# Mutating a minibinder against a Pseudomonas GlxA family regulator

The target is a GlxA family transcriptional regulator from Pseudomonas aeruginosa.

Target sequence: MARRYPQCRFIGQRSYLQADGLYTTGSLGGCFDALLEIIARERGDRFSQLCATHLLVADAQRLSPILPGRRNHRDESILALQDWIEANHAEPLGLERMAAQAGLALRTLKRRFGAATGLSPIRYLQQVRVDRAKKLLLATPLSIREIAYEVGYENVSFFVRLFRKEAGDTPSHWRGRVRGPER

Starting binder: NILVPDMGLNPKQKEELKEVLLSVFALLAEDYKEKGPKIKPMKLRIVIIDKNGRIAEVLEYDDADYHHQ

Modelled complex:
Amino acid sequence: MARRYPQCRFIGQRSYLQADGLYTTGSLGGCFDALLEIIARERGDRFSQLCATHLLVADAQRLSPILPGRRNHRDESILALQDWIEANHAEPLGLERMAAQAGLALRTLKRRFGAATGLSPIRYLQQVRVDRAKKLLLATPLSIREIAYEVGYENVSFFVRLFRKEAGDTPSHWRGRVRGPER
Amino acid sequence: NILVPDMGLNPKQKEELKEVLLSVFALLAEDYKEKGPKIKPMKLRIVIIDKNGRIAEVLEYDDADYHHQ
């Protein structure tokens, strides 16, 4: 029951959350799609496409909510580390760099990160990178090789296997299915 | 009117979202200044909700603020 803001629930109907077929936690894509639809209606398609380009540049690398279910905890040091991992995911991040960033001994990092997030730090990084790859697949014409590099993998075959494990489909096929035809 | 629920963004990303949305408002304002009296003025209200379901931010845009400029 949406006691707080019932009128707002009416405006945020599910059609905006599914406009591009993208599965996202937090519905950022749905928010932008709703905004662009309103702008197209009021100011025309050409101007809406201009705004979409502006939003796309901003969204592709900066604004994607990353693993929000893994941030529902109260360990502020781990939350700060998660922020840092998300901001630096394309870099070669090993456990020693993560521990140094958090100001924790390696054993303490593994224990507290696991307790807070349910994932090892390396598994968290992998899931962050796959989530970012999904955004690039939808938002850009980059090749699979280029996307692998952009999210921190030089070995494309490894990236493809990881993506398939995490997303249930190869990056190329996932892009075709989710992005859809250009009707 | 657009409701933006809590999306698990960190504080830096929340500020960047606000900046992006405000930059779209700037684009709307420039477009309205160019087209002016030929188009119907629009209003837009974006409400950002925190983890507890409470209003964290309200971003408002109104073409009328740019009618005379």

All structures and outcomes here are computed rather than measured, with each change in binding reflecting how a predictive model rates that variant's interface.

1. The first trial pairs D6N, in the loop after the binder's first strand, with K35R in its first helix. D6 only grazes target G26, and K35 grazes target R43. The pair is computed to be favorable and becomes the current lead. N6 lies near target N72, while R35 hydrogen bonds to the backbone of target R43, despite their like charges. Binder G8, N10 and Q13 also gain contacts, with target R71, D83 and I66 respectively. Arginine's reach may be useful, but neither mutation can be credited separately.

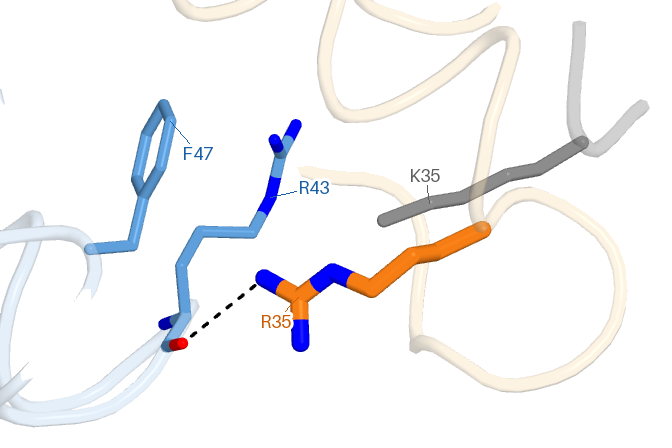
K35R beside target R43 and F47, with the old side chain in gray, the new one in orange and target residues in blue. Throughout, dashed lines are the polar contacts of just the one model drawn; only those that persist from model to model count as bonds in the text.

2. L3S changes the first strand, where L3 rests on target T24 and pairs through its backbone with target Y23 and T25. With it comes E19Q, at a helix residue that forms a salt bridge with target R62. The variant ranks lower. S3 keeps the backbone pairing but not the packing, and Q19 finds no stable partner. Losing either the nonpolar surface or the charge could account for the drop.

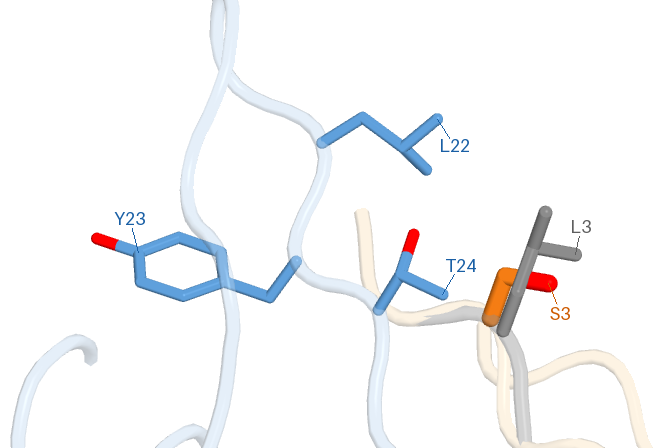
L3S near target L22, Y23 and T24, with the old binder overlaid on the new pose.

3. Next come N1Y and S23H. N1 starts the strand, making backbone hydrogen bonds with target G21 and Y23, while the helix residue S23 sits against target H54 and hydrogen bonds to it. The modelled interaction gets weaker. Y1 merely brushes target G21, Y23 and I38, and H23 hardly reaches H54. Both hydrogen-bonding sites are disrupted, perhaps because the rings fit poorly.

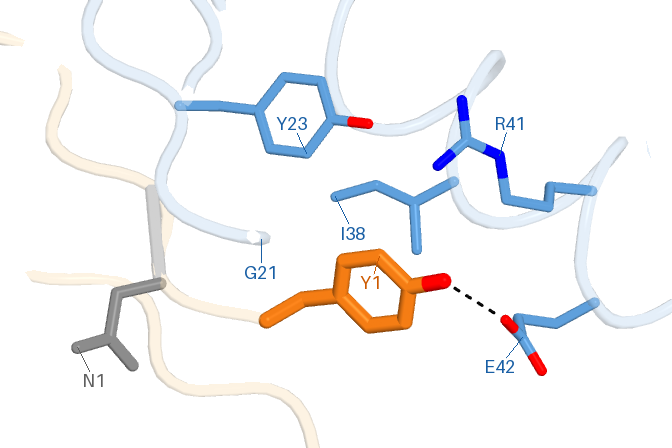
N1Y near target G21, Y23 and I38, with the old binder superimposed on the new pose.

4. Q13K alters a helix residue that leans on target I66 and hydrogen bonds to target E86, and K40I alters a loop residue with no lasting target contact. Together they are expected to hurt. K13 trades its old contacts for a hydrogen bond to the backbone of target L63, and binder G8 and N10 lose their partners. Since I40 also stays clear of the target, position 13 is the likelier cause.

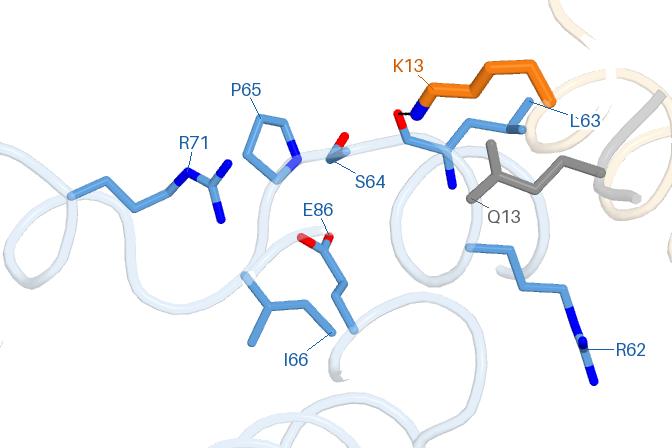
Q13K among target L63, I66, R71 and E86.

5. N1Q lengthens the residue paired with target G21 and Y23, and M7L replaces a loop methionine lying over target S27 and L28. This combination comes out behind in the prediction. Q1 preserves the pairing and adds target L22, and L7 covers the same residues as methionine did. The local contacts offer little explanation, although binder N10 and Q13 let go of target D83 and I66.

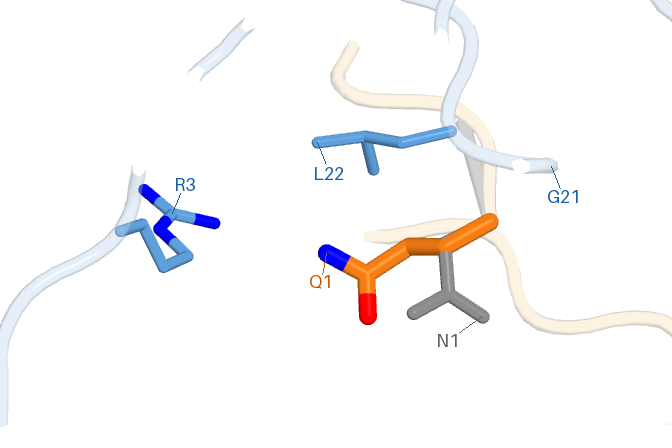
N1Q next to target R3, G21 and L22.

6. Two lysines go in with P5K and E16K. In the strand, P5 contacts target T25 and G26; in the helix, E16 lies against target R62 and hydrogen bonds to target S64. The prediction is essentially unchanged, so the current lead stays. The binder shifts, with K5 touching target T24 and pairing with the T25 backbone, while K16 just skims target L63. Unlike proline, lysine has a backbone NH to donate, and better strand pairing might offset the losses around position 16.

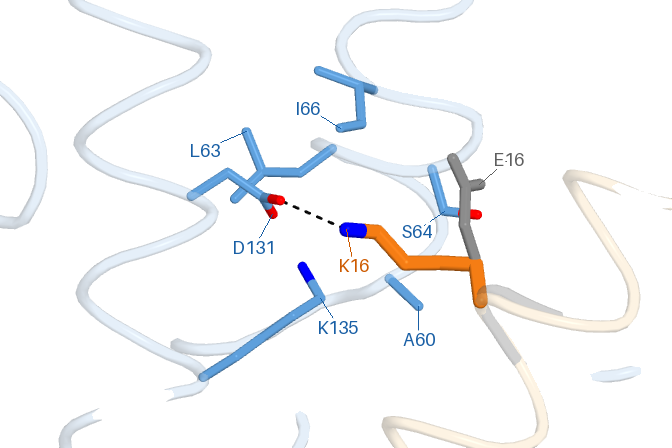
E16K near target L63, S64 and I66, with the old binder laid onto the new pose.

7. L21R, made alone, replaces a helix leucine that sits against target F32. The variant ranks far lower. R21 makes no persistent target contact, the binder moves, and its M7 comes away from target S27 and L28. A charged side chain is probably hard to accommodate where leucine meets an aromatic ring, and it may disturb the binder's own packing too.

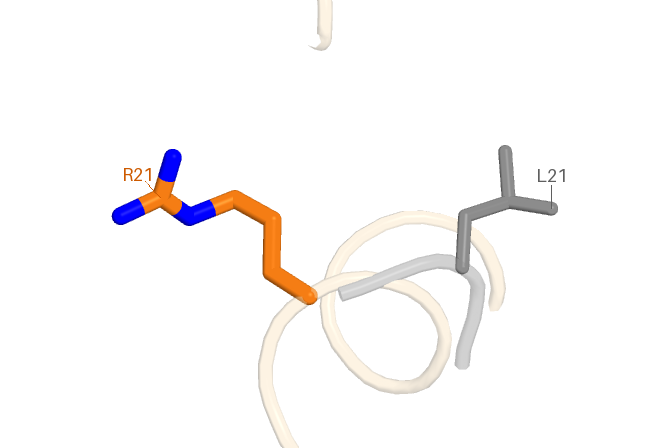
L21R with the old binder overlaid on the new pose and no target residue close enough to draw.

8. L9A shortens a loop residue that lightly touches target I66 and R71, and S23T adds a methyl group to the serine bonded to target H54. The pair is computed to be unfavorable. A9 loses touch with the target, and T23 keeps only a glancing contact with H54. Both histidine and threonine give up serine's hydrogen bond, which suggests a snug site, though neither is tested alone.

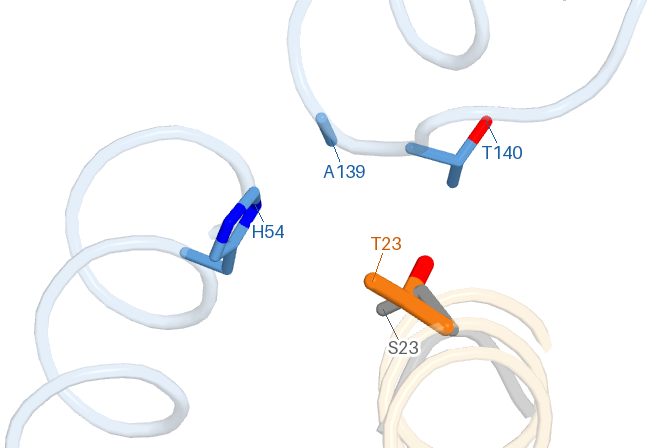
S23T near target H54, A139 and T140, with the old binder superimposed on the new pose.

9. L3Y puts an aromatic ring on the strand, where leucine contacts target T24 and pairs with target Y23 and T25. The modelled interaction gets weaker. Y3 packs against target L22 as well as T24 but drops the T25 backbone bond, and binder V20 leaves target F32. The extra packing apparently does not make up for the poorer strand pairing.

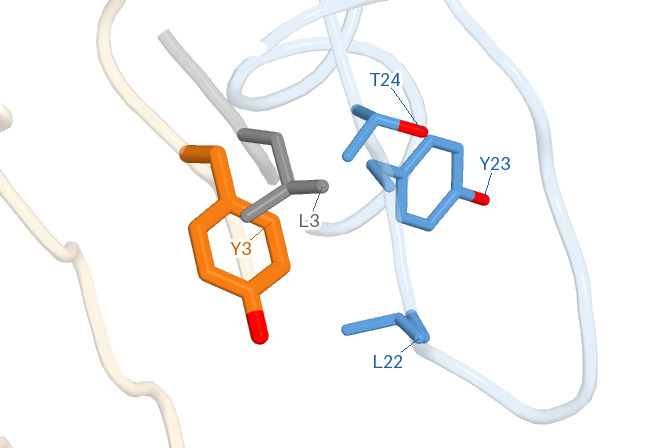
L3Y alongside target L22, Y23 and T24.

10. E16Y replaces the helix glutamate contacting target R62 and S64, while M42H replaces a loop methionine resting on target E42 and R43. The variant comes out far behind in the prediction. Y16 spreads over target A58, R62 and L63 and hydrogen bonds to target Q61, but H42 retains only E42. Losing the glutamate was tolerated in trial 6, so tyrosine's bulk or the lost packing against R43 seems more likely to be responsible.

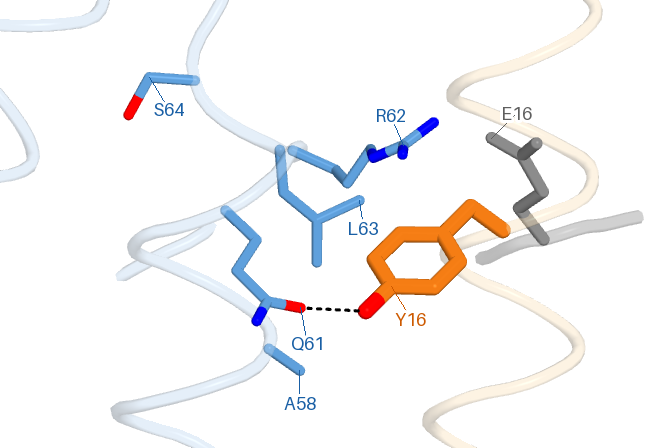
E16Y among target A58, Q61, R62, L63 and S64.

11. N1H changes only the first residue, whose backbone pairs with target G21 and Y23. It ranks about level with the current lead, which is retained. H1 makes the same backbone bonds, suggesting that the side chain matters little when the pairing is undisturbed.

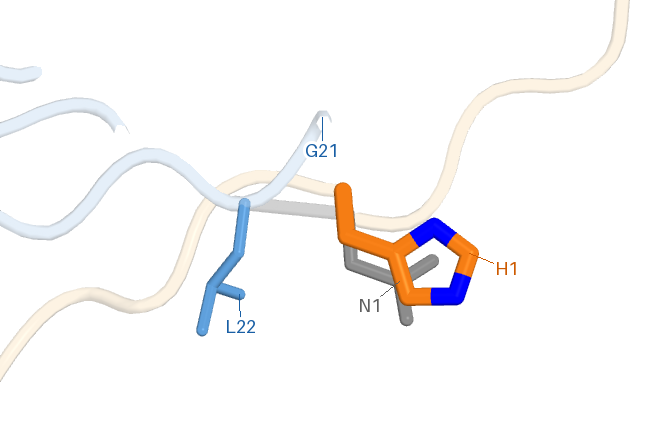
N1H beside target G21 and L22.

12. M7Q changes the loop residue covering target S27 and L28, and L44S changes a leucine in the binder's second strand that contacts target I38. These mutations are expected to hurt badly. No reliable binding pose emerges, so the new contacts cannot be read. Both swap nonpolar side chains for polar ones, which could undermine the interface or the binder's fold.

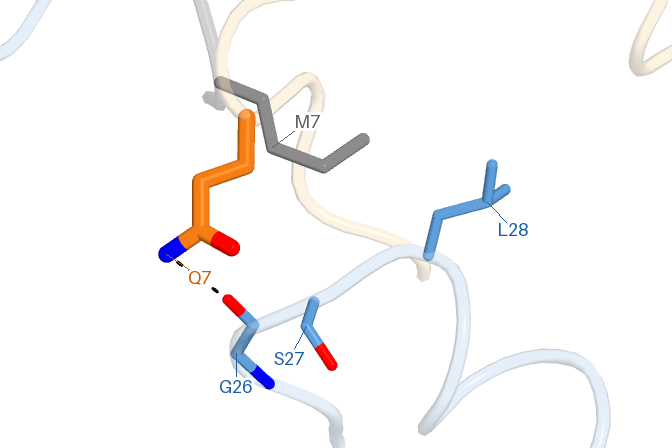
M7Q with target G26, S27 and L28.

13. L27Y enlarges a helix residue nestled against target C51 and H54. The mutation is computed to be unfavorable. Y27 contacts target L50 and H54 instead, the pose changes, and binder E16 and N10 separate from target R62 and D83. The ring is probably too large for the space leucine fills.

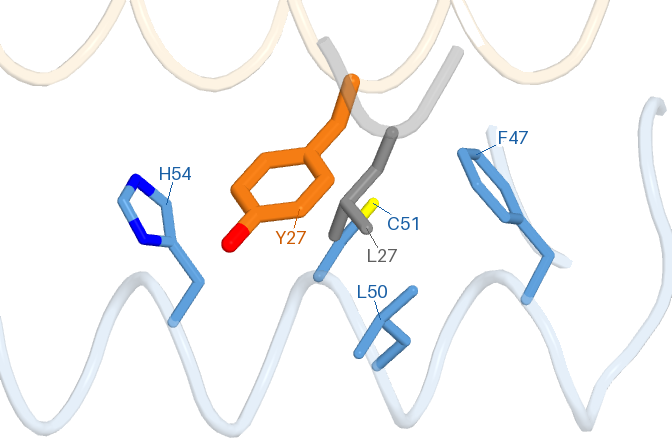
L27Y among target F47, L50, C51 and H54.

14. N1Q returns, this time with P5V. Beforehand, N1 pairs with target G21 and Y23, and P5 lies on target T25 and G26. The variant comes out ahead in the prediction and becomes the current lead. Q1 now rests on target I38, V5 on target T25 and C31, and binder L3 reaches target A34. This looks like a change in strand register that turns L3 and V5 toward the target's helix. Valine suits a strand better than proline, and N1Q ranked lower when combined with M7L, so P5V is the likelier driver, although it is not isolated.

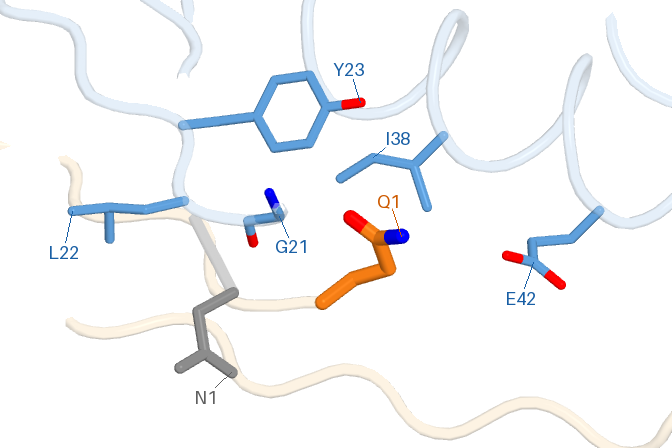
N1Q near target G21, L22, Y23 and I38.

15. N6D restores the original aspartate at a loop position whose backbone now hydrogen bonds to target T25. The modelled interaction gets stronger, and this variant becomes the current lead. D6 keeps that bond, so its own contacts do not explain the gain. The binder resettles: its Q13 gives up target E86 and bonds to the backbone of target I66, its E16 meets I66, and its L17 regains target L63. The effect is probably indirect.

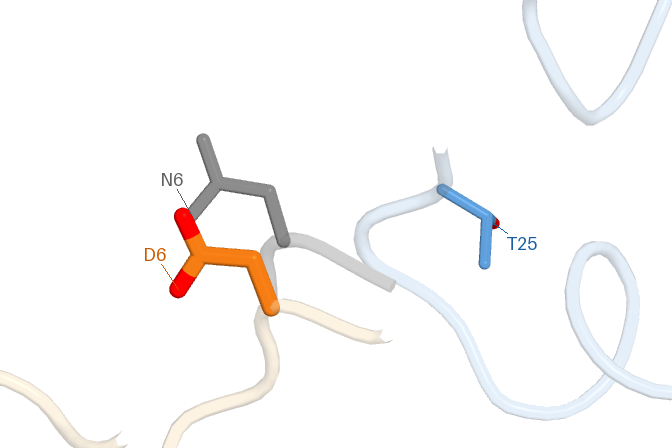
N6D next to target T25.

The best design comes from trial 15 and differs from the start by N1Q, P5V and K35R. It ranks far higher than the starting binder, with a confidently predicted interface.

Final binder: QILVVDMGLNPKQKEELKEVLLSVFALLAEDYKERGPKIKPMKLRIVIIDKNGRIAEVLEYDDADYHHQ

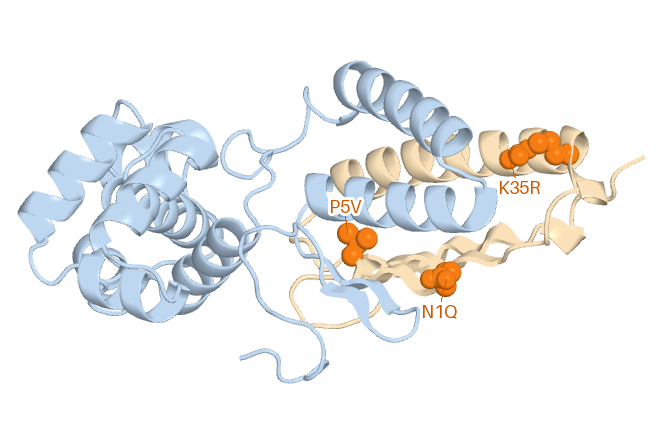
The final complex, with the target in pale blue, the binder in pale orange and side chains that differ from the start as orange spheres.

The predictions favor a binder that lays a strand along target G21 to T25. Binder I2, V4 and D6 supply the backbone pairing, while the nonpolar L3 and V5 face target C31, A34 and L35. They also favor aliphatic side chains along the binder's helix: L17 and V20 toward target L63, V24 toward target L35 and L55, L27 toward target C51 and H54, and L28 toward target I39. Leucine is preferred to arginine at binder position 21, and M7, M42 and L44 are best kept, although each was changed only alongside another mutation.

The favored polar contacts are a small serine at binder position 23 for target H54, glutamine at 13 for the target I66 backbone, and glutamate at 16 near target R62, though that charge appears negotiable. Target R43 is met by salt bridges from binder D31 and D63, neither tested by mutation, and by a hydrogen bond from binder R35 to its backbone. The predictions argue against making the nonpolar contacts polar or charged, and against bulky rings that add local packing while disturbing the strand pairing or the seating of the helix.